Client: The target is a type II toxin-antitoxin system PemK/MazF family toxin from Pseudomonadota: MICDRFDVVAVPFPVGAVTPTGRRPALALTTRTLNLAQGHTVFAMITSAETAGWATDITVADLGAAGLPAPSVVRLKLFTLDNAVPLGRLGTLAKKDAKAVRRALREALGEDD

The starting antibody Fv, numbered sequentially along each chain, is: VH: QVQLVQSGAEVKKPGASVKVSCKASGYDFTRAYTHWVRQAPGQGLEWMGETDNLLDITTYNEKFKGKATMTRDTSTSTAYMELSSLRSEDTAVYYCTIGYFYLYSMKYWGQGTLVTVSS VL: DIVMTQTPLSLSVTPGQPASISCRSSQSLLDDFDDIYLEWYLQKPGQSPKLLIYKASNRASGVPDRFSGSGSGTDFTLKISRVEAEDVGVYYCFQGLYAPATFGQGTKLEIK

The two are predicted to dock like this:
Amino acid sequence: MICDRFDVVAVPFPVGAVTPTGRRPALALTTRTLNLAQGHTVFAMITSAETAGWATDITVADLGAAGLPAPSVVRLKLFTLDNAVPLGRLGTLAKKDAKAVRRALREALGEDD
Amino acid sequence: QVQLVQSGAEVKKPGASVKVSCKASGYDFTRAYTHWVRQAPGQGLEWMGETDNLLDITTYNEKFKGKATMTRDTSTSTAYMELSSLRSEDTAVYYCTIGYFYLYSMKYWGQGTLVTVSS
Amino acid sequence: DIVMTQTPLSLSVTPGQPASISCRSSQSLLDDFDDIYLEWYLQKPGQSPKLLIYKASNRASGVPDRFSGSGSGTDFTLKISRVEAEDVGVYYCFQGLYAPATFGQGTKLEIK
Repeated sequence: MICDRFDVVAVPFPVGAVTPTGRRPALALTTRTLNLAQGHTVFAMITSAETAGWATDITVADLGAAGLPAPSVVRLKLFTLDNAVPLGRLGTLAKKDAKAVRRALREALGEDD
Repeated sequence: QVQLVQSGAEVKKPGASVKVSCKASGYDFTRAYTHWVRQAPGQGLEWMGETDNLLDITTYNEKFKGKATMTRDTSTSTAYMELSSLRSEDTAVYYCTIGYFYLYSMKYWGQGTLVTVSS
Repeated sequence: DIVMTQTPLSLSVTPGQPASISCRSSQSLLDDFDDIYLEWYLQKPGQSPKLLIYKASNRASGVPDRFSGSGSGTDFTLKISRVEAEDVGVYYCFQGLYAPATFGQGTKLEIK
């Protein structure tokens, strides 16, 4: 599937396994135009908010819009998948959450470059 | 409040089939996995399979492939498990249970359905 | 298949004393994202199982803080700091990372 930026999608789990048996949420970070042109999409991990986290974790405020059933964070542990790999869309980040992720990405990656 | 209510106990003869229902309420059924777990009398728990309720994808324990058929109806928030060609060793309590695929496998549990297979 | 081995299989405890149950998996339950897919369940007599611990160490909602889980990789432990009469039942460890998902054999906890 071709993801739009800030779509929350189900990805096979474990990632990179020959025969994955589970799924987990991931956040699409790259634009649809780039994803389509390159055949690949860059994601951030989504995981539970209940464990000790990374300092840069972003709490998802609107779980309903994101299609997430429990308190969750976006973690800036980035990875790339072929567009054929994502299994389906769970939701899309609400504007407030998308803004928080954009700010965190800007800080992590350096906007001055 | 999340509830899973299973259909009542069944007594069946060898060779028959049974279909157990599991109705979910108080929860977004399409955001969950439904699992089926069996417990033979005096025995431990055994995982039978899981269905992704959103994508309608079922992964079976190979031991039960061909014996069990797991389906779901999102419009009624109900999961089903059908057991075919029943034998006496299929006598067990069958639980449905649901959880979130990246957090916990089996958060909410049905009350169990006793299926007794006797001649 | 991943084998989950519990020890002991039976445990008799005086109320107020601690209890400890070990679970060993035949393969690591740590995923590529540093999440650990080890869960603990309690089945009280005549009841459905209940989730106690998920991701090795996180207590499920409503679980008393006398329950704690620890471990990583292949070796995991469930501890009860002070056993109460309501803790009687069978404890199962569980992995859902690899199909087929598997339970341990169960550990029966009884009160002396």

Consultant: All structures and binding outcomes here are computed, not measured.

Client: Does the HC G99D, LC D35S variant hold the target more tightly?

Consultant: Seemingly not; its predicted grip loosens. LC D35 in CDR-L1 forms a salt bridge with target R24 and a hydrogen bond with T47, while HC G99 in CDR-H3 makes no lasting contact. Serine gives up the charge, but the variant cannot be placed reliably, so the cause is uncertain.

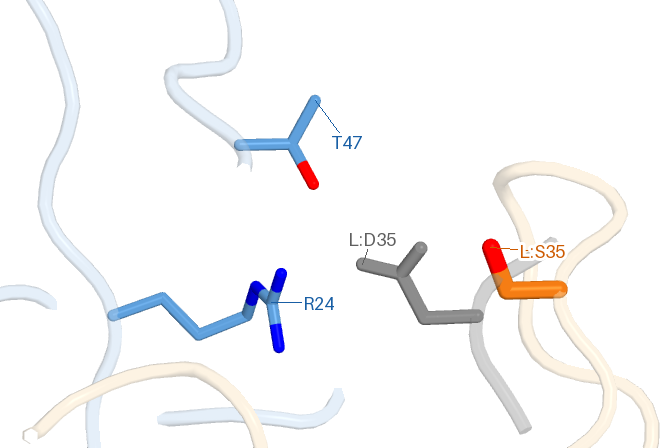
LC D35S near target R24 and T47, with the old side chain gray, the new orange and target residues blue. Each close-up shows one of several predicted models, with close polar atoms joined by dashes; only those that persist from model to model count as bonds in the text.

Client: Can HC L55M with LC D35P/Y37V out-bind the baseline?

Consultant: No, it is predicted to fall short. HC L55 in CDR-H2 touches target L87, and LC Y37 in CDR-L1 meets target F13 and hydrogen-bonds to R24. Proline and valine remove both LC side chains' polar links to that arginine, though the new binding geometry is unclear.

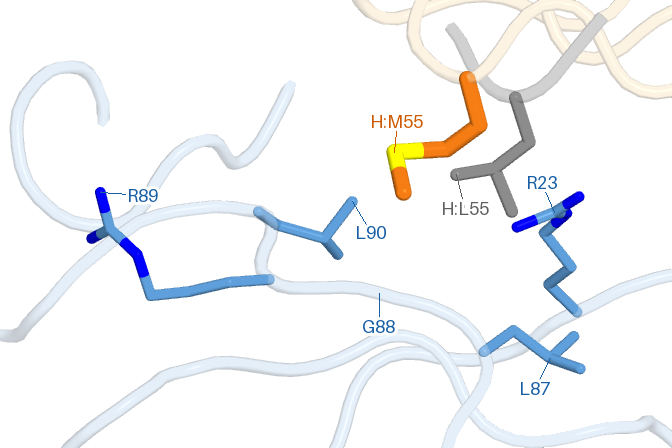
HC L55M with target R23 and L87 to L90.

Client: With HC E50D/Y100F, would binding suffer?

Consultant: No, predicted binding holds steady, and the baseline stays. HC position 50 in CDR-H2 only grazes target T21 either way. In CDR-H3, phenylalanine rests on target P69 as tyrosine does, suggesting the hydroxyl is dispensable.

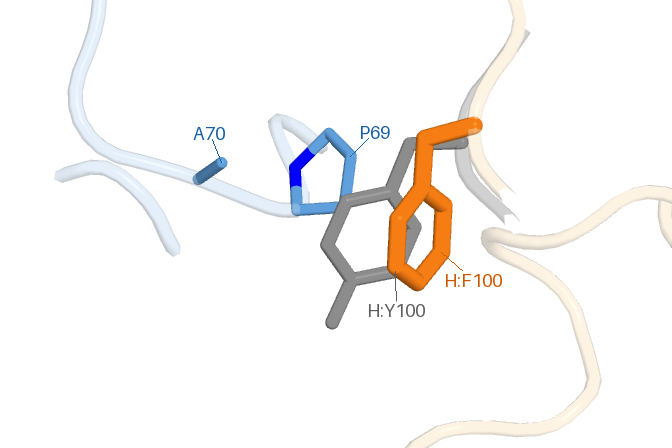
HC Y100F beside target P69 and A70.

Client: Does HC Y33V with LC L97M bind more tightly than the baseline?

Consultant: Yes, more tightly in the prediction, so both replacements carry forward. In CDR-H1, valine gives up the tyrosine's packing and hydrogen bond with target R23, but HC E50 gains a salt bridge to that arginine, perhaps because there is more room. LC M97 in CDR-L3 loses target F13 while keeping P14 and a backbone hydrogen bond to T21.

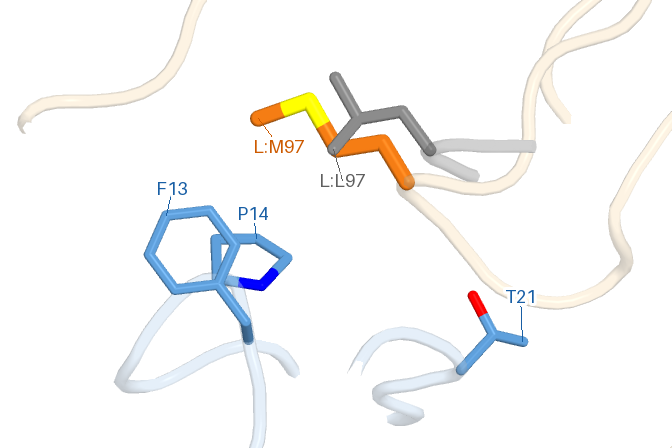
LC L97M with target F13, P14 and T21.

Client: Is HC E50D/D52M with LC D32E an upgrade or a downgrade?

Consultant: A predicted upgrade, and the new baseline. HC D50 keeps the salt bridge to target R23, and HC M52 in CDR-H2 offers that arginine's stem a nonpolar neighbor. The longer LC E32 in CDR-L1 reaches target F13 while retaining its backbone hydrogen bond to K77. No single replacement can take the credit.

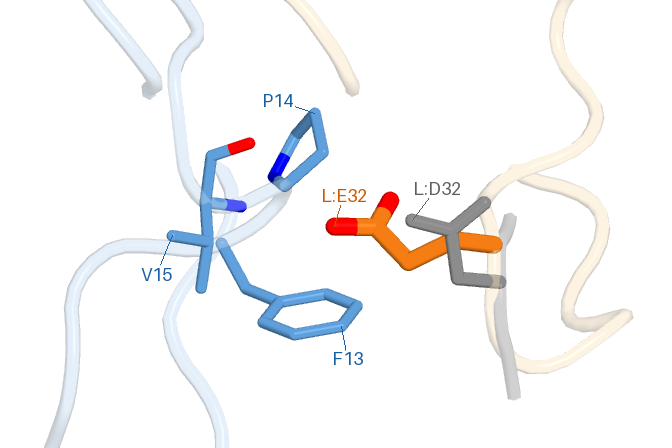
LC D32E with target F13, P14 and V15.

Client: Does HC R31K/Y102Q tighten the hold?

Consultant: Seemingly not; the modelled grip loosens. Lysine in CDR-H1 touches target G67 as arginine does. HC Y102 in CDR-H3, however, lies against target R24, P25, T47 and P69 and hydrogen-bonds to S72 and the A70 backbone. Glutamine keeps only R24 and P25, so losing the ring is the likelier cause.

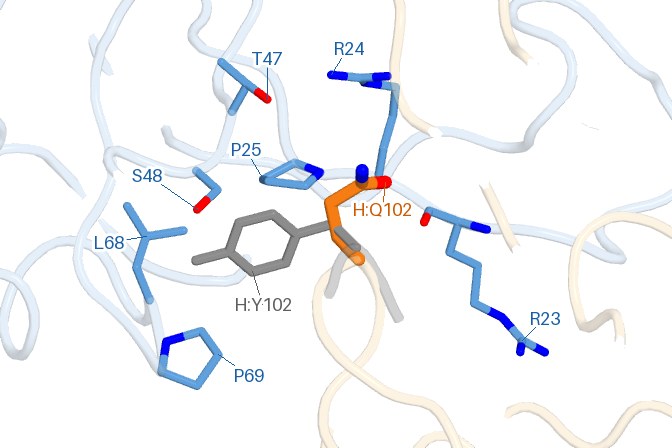
HC Y102Q among target residues including R24, P25, T47 and P69.

Client: Can HC Y102R with LC Y37F/Y98S beat the baseline?

Consultant: No, it falls far short in the prediction, with no dependable placement. Besides HC Y102, it removes the CDR-L3 ring of LC Y98 from target P14 and A17; LC Y37 only brushes the target in this baseline. An arginine near target R24 may also be repelled.

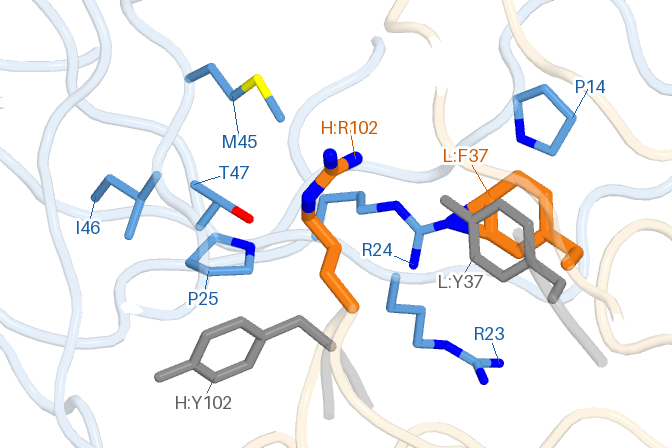
HC Y102R and LC Y37F with target residues including P14, R24, P25 and T47.

Client: If HC D50T/F101R and LC D31P are made, does binding suffer?

Consultant: Yes, predicted binding suffers badly, and the geometry is unresolved. HC D50 and CDR-L1's LC D31 pair with target R23 and R24 respectively, while HC F101 in CDR-H3 covers both, plus P25 and L90. Removing two acids and adding a positive charge plausibly clashes with this basic patch.

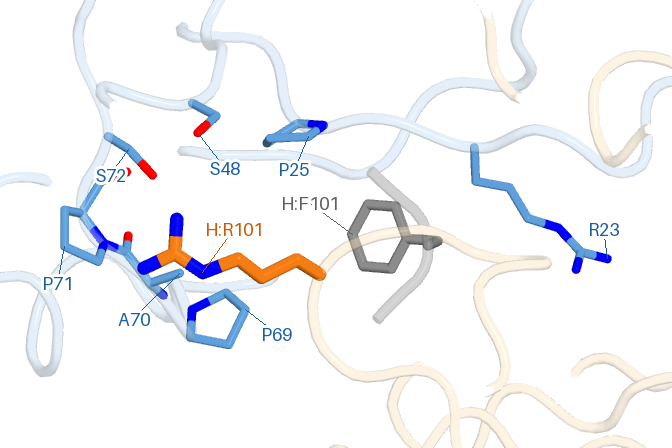
HC F101R, overlaid on the earlier design's pose, with target residues including R23, P25 and P69.

Client: Does HC R31W/M52Y bind more tightly than the baseline?

Consultant: No, less tightly, as modelled. Tryptophan adds target P69 to its G67 contact, but tyrosine meets L90 instead of R23. Leaving the arginine may cost more than the new packing repays.

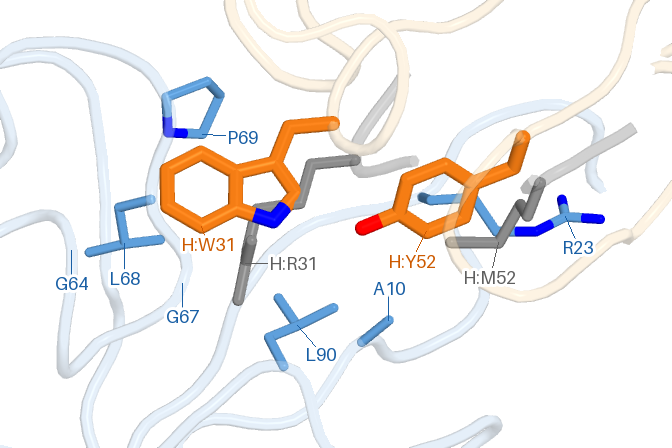
HC R31W/M52Y with target residues including R23, G67, P69 and L90.

Client: Is HC L54M/F101L/Y102P an upgrade or a downgrade?

Consultant: A predicted downgrade. HC M54 in CDR-H2 still touches target L90, but HC L101 loses it. HC P102 retains only target P25 and neither hydrogen bond, again suggesting that this surface suits a large ring.

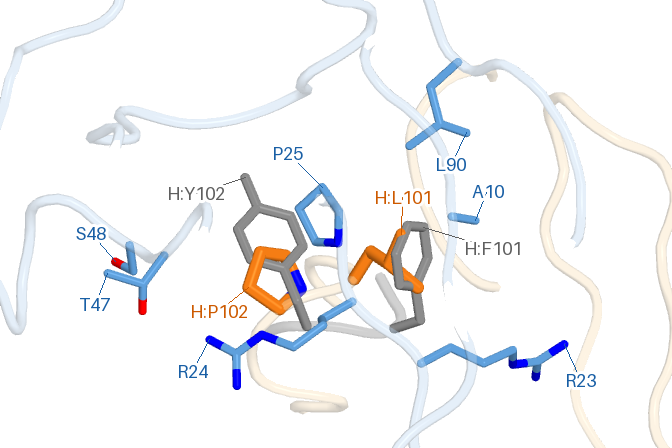
HC F101L/Y102P with target residues including R23, R24, P25, T47 and L90.

Client: Does HC L54F with LC D35L hold on more tightly?

Consultant: Seemingly yes, by prediction, and it becomes the baseline. HC F54 keeps the target L90 contact, and HC R31 gains a hydrogen bond to that residue's backbone. LC L35 trades the salt bridge with target R24 for packing against R24 and M45. Nonpolar cover may be worth more here than charge, though the phenylalanine could contribute too.

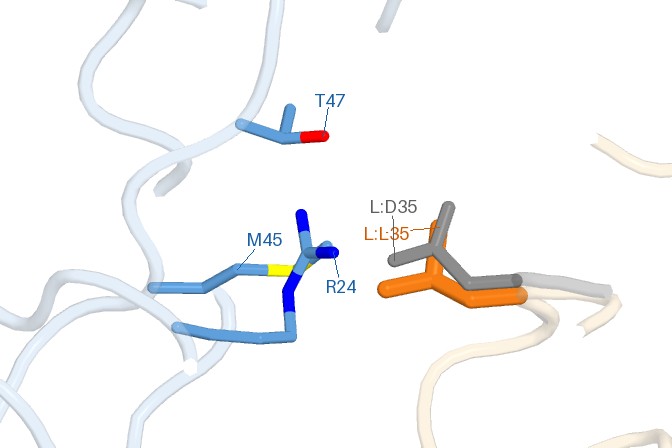
LC D35L with target R24, M45 and T47.

Client: Can HC L103I/Y104F with LC F33L out-bind that?

Consultant: Yes, it is predicted to, so all three stay. In CDR-H3, HC I103 keeps target S48 but loses A70, and position 104 makes no stable contact either way. LC L33 in CDR-L1 loses target M45, keeps F13, K77 and F79, and adds a backbone hydrogen bond to K77. LC E32 also gains target P14 and V15, so the loop may sit better.

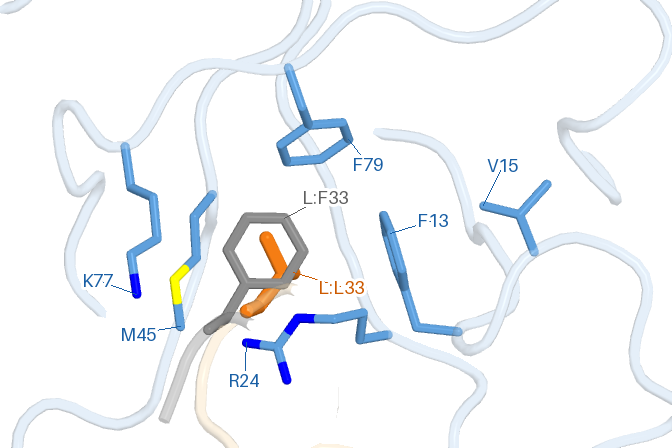
LC F33L with target F13, V15, R24, M45, K77 and F79.

Client: Would LC L35Q/Y54K hurt binding?

Consultant: Yes, predicted binding suffers. Glutamine still touches target R24 and M45, though it is more polar. At framework position 54, lysine turns a hydrogen bond with target E50 into a salt bridge, while LC E32 loses target P14 and V15. These contacts do not clearly explain the decline.

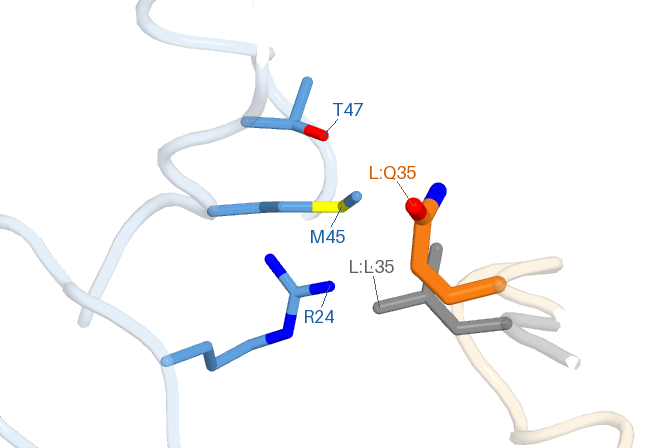
LC L35Q with target R24, M45 and T47.

Client: Does HC G99D with LC L35S/Y37H bind more tightly than the baseline?

Consultant: No, far less tightly in the prediction. LC S35 loses target R24 and M45, LC H37 loses T21 and G22, and HC D99 finds no steady partner. Stripping this packing probably contributes.

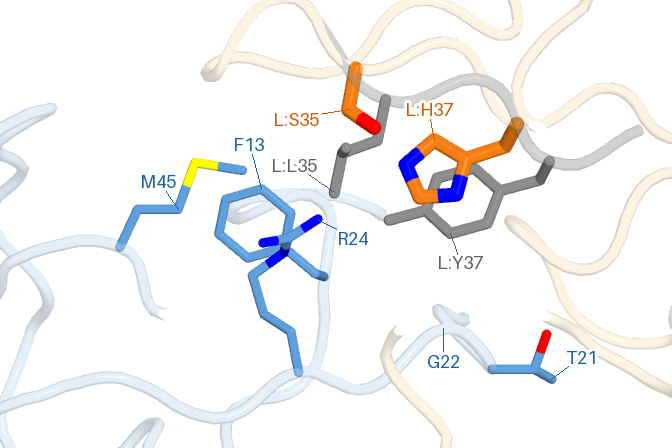
LC L35S/Y37H with target F13, T21, G22, R24 and M45.

Client: Which design comes out best?

Consultant: The one with HC Y33V/E50D/D52M/L54F/L103I/Y104F and LC D32E/F33L/D35L/L97M, predicted to bind far better than the start, with a confidently modelled interface: VH: QVQLVQSGAEVKKPGASVKVSCKASGYDFTRAVTHWVRQAPGQGLEWMGDTMNFLDITTYNEKFKGKATMTRDTSTSTAYMELSSLRSEDTAVYYCTIGYFYIFSMKYWGQGTLVTVSS VL: DIVMTQTPLSLSVTPGQPASISCRSSQSLLDELDLIYLEWYLQKPGQSPKLLIYKASNRASGVPDRFSGSGSGTDFTLKISRVEAEDVGVYYCFQGMYAPATFGQGTKLEIK

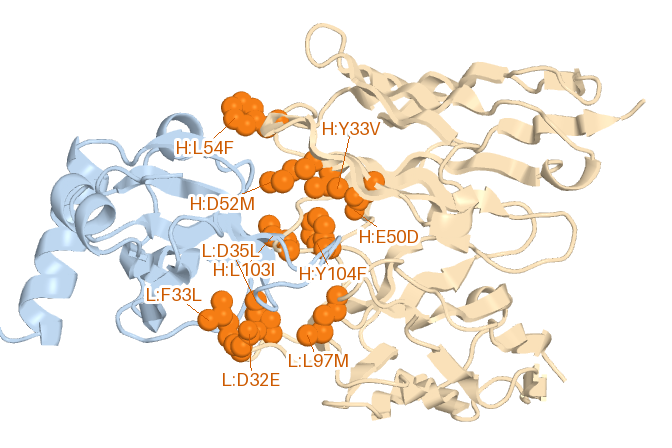
The final complex, with the target pale blue, the binder pale orange and changed side chains as orange spheres.

Client: What does this target want from a binder?

Consultant: The predictions favor aromatic rings at HC 101 and 102 over target R24 and P25, with tyrosine at 102 reaching S72. Target R23 suits an acid at HC 50 and methionine at HC 52, and target L90 a hydrophobic HC 54. They also favor leucines at LC 33 and 35 against target F13, F79 and M45, acids at LC 32 and 34, the latter pairing with target K77, and tyrosines at LC 37 and 98 along the target's P14 to G22 loop.

They disfavor arginine at HC 101 or 102, smaller side chains there, aspartate at HC 99, and serine, proline or glutamine at LC 35. Every step combines replacements, so these preferences remain inferences.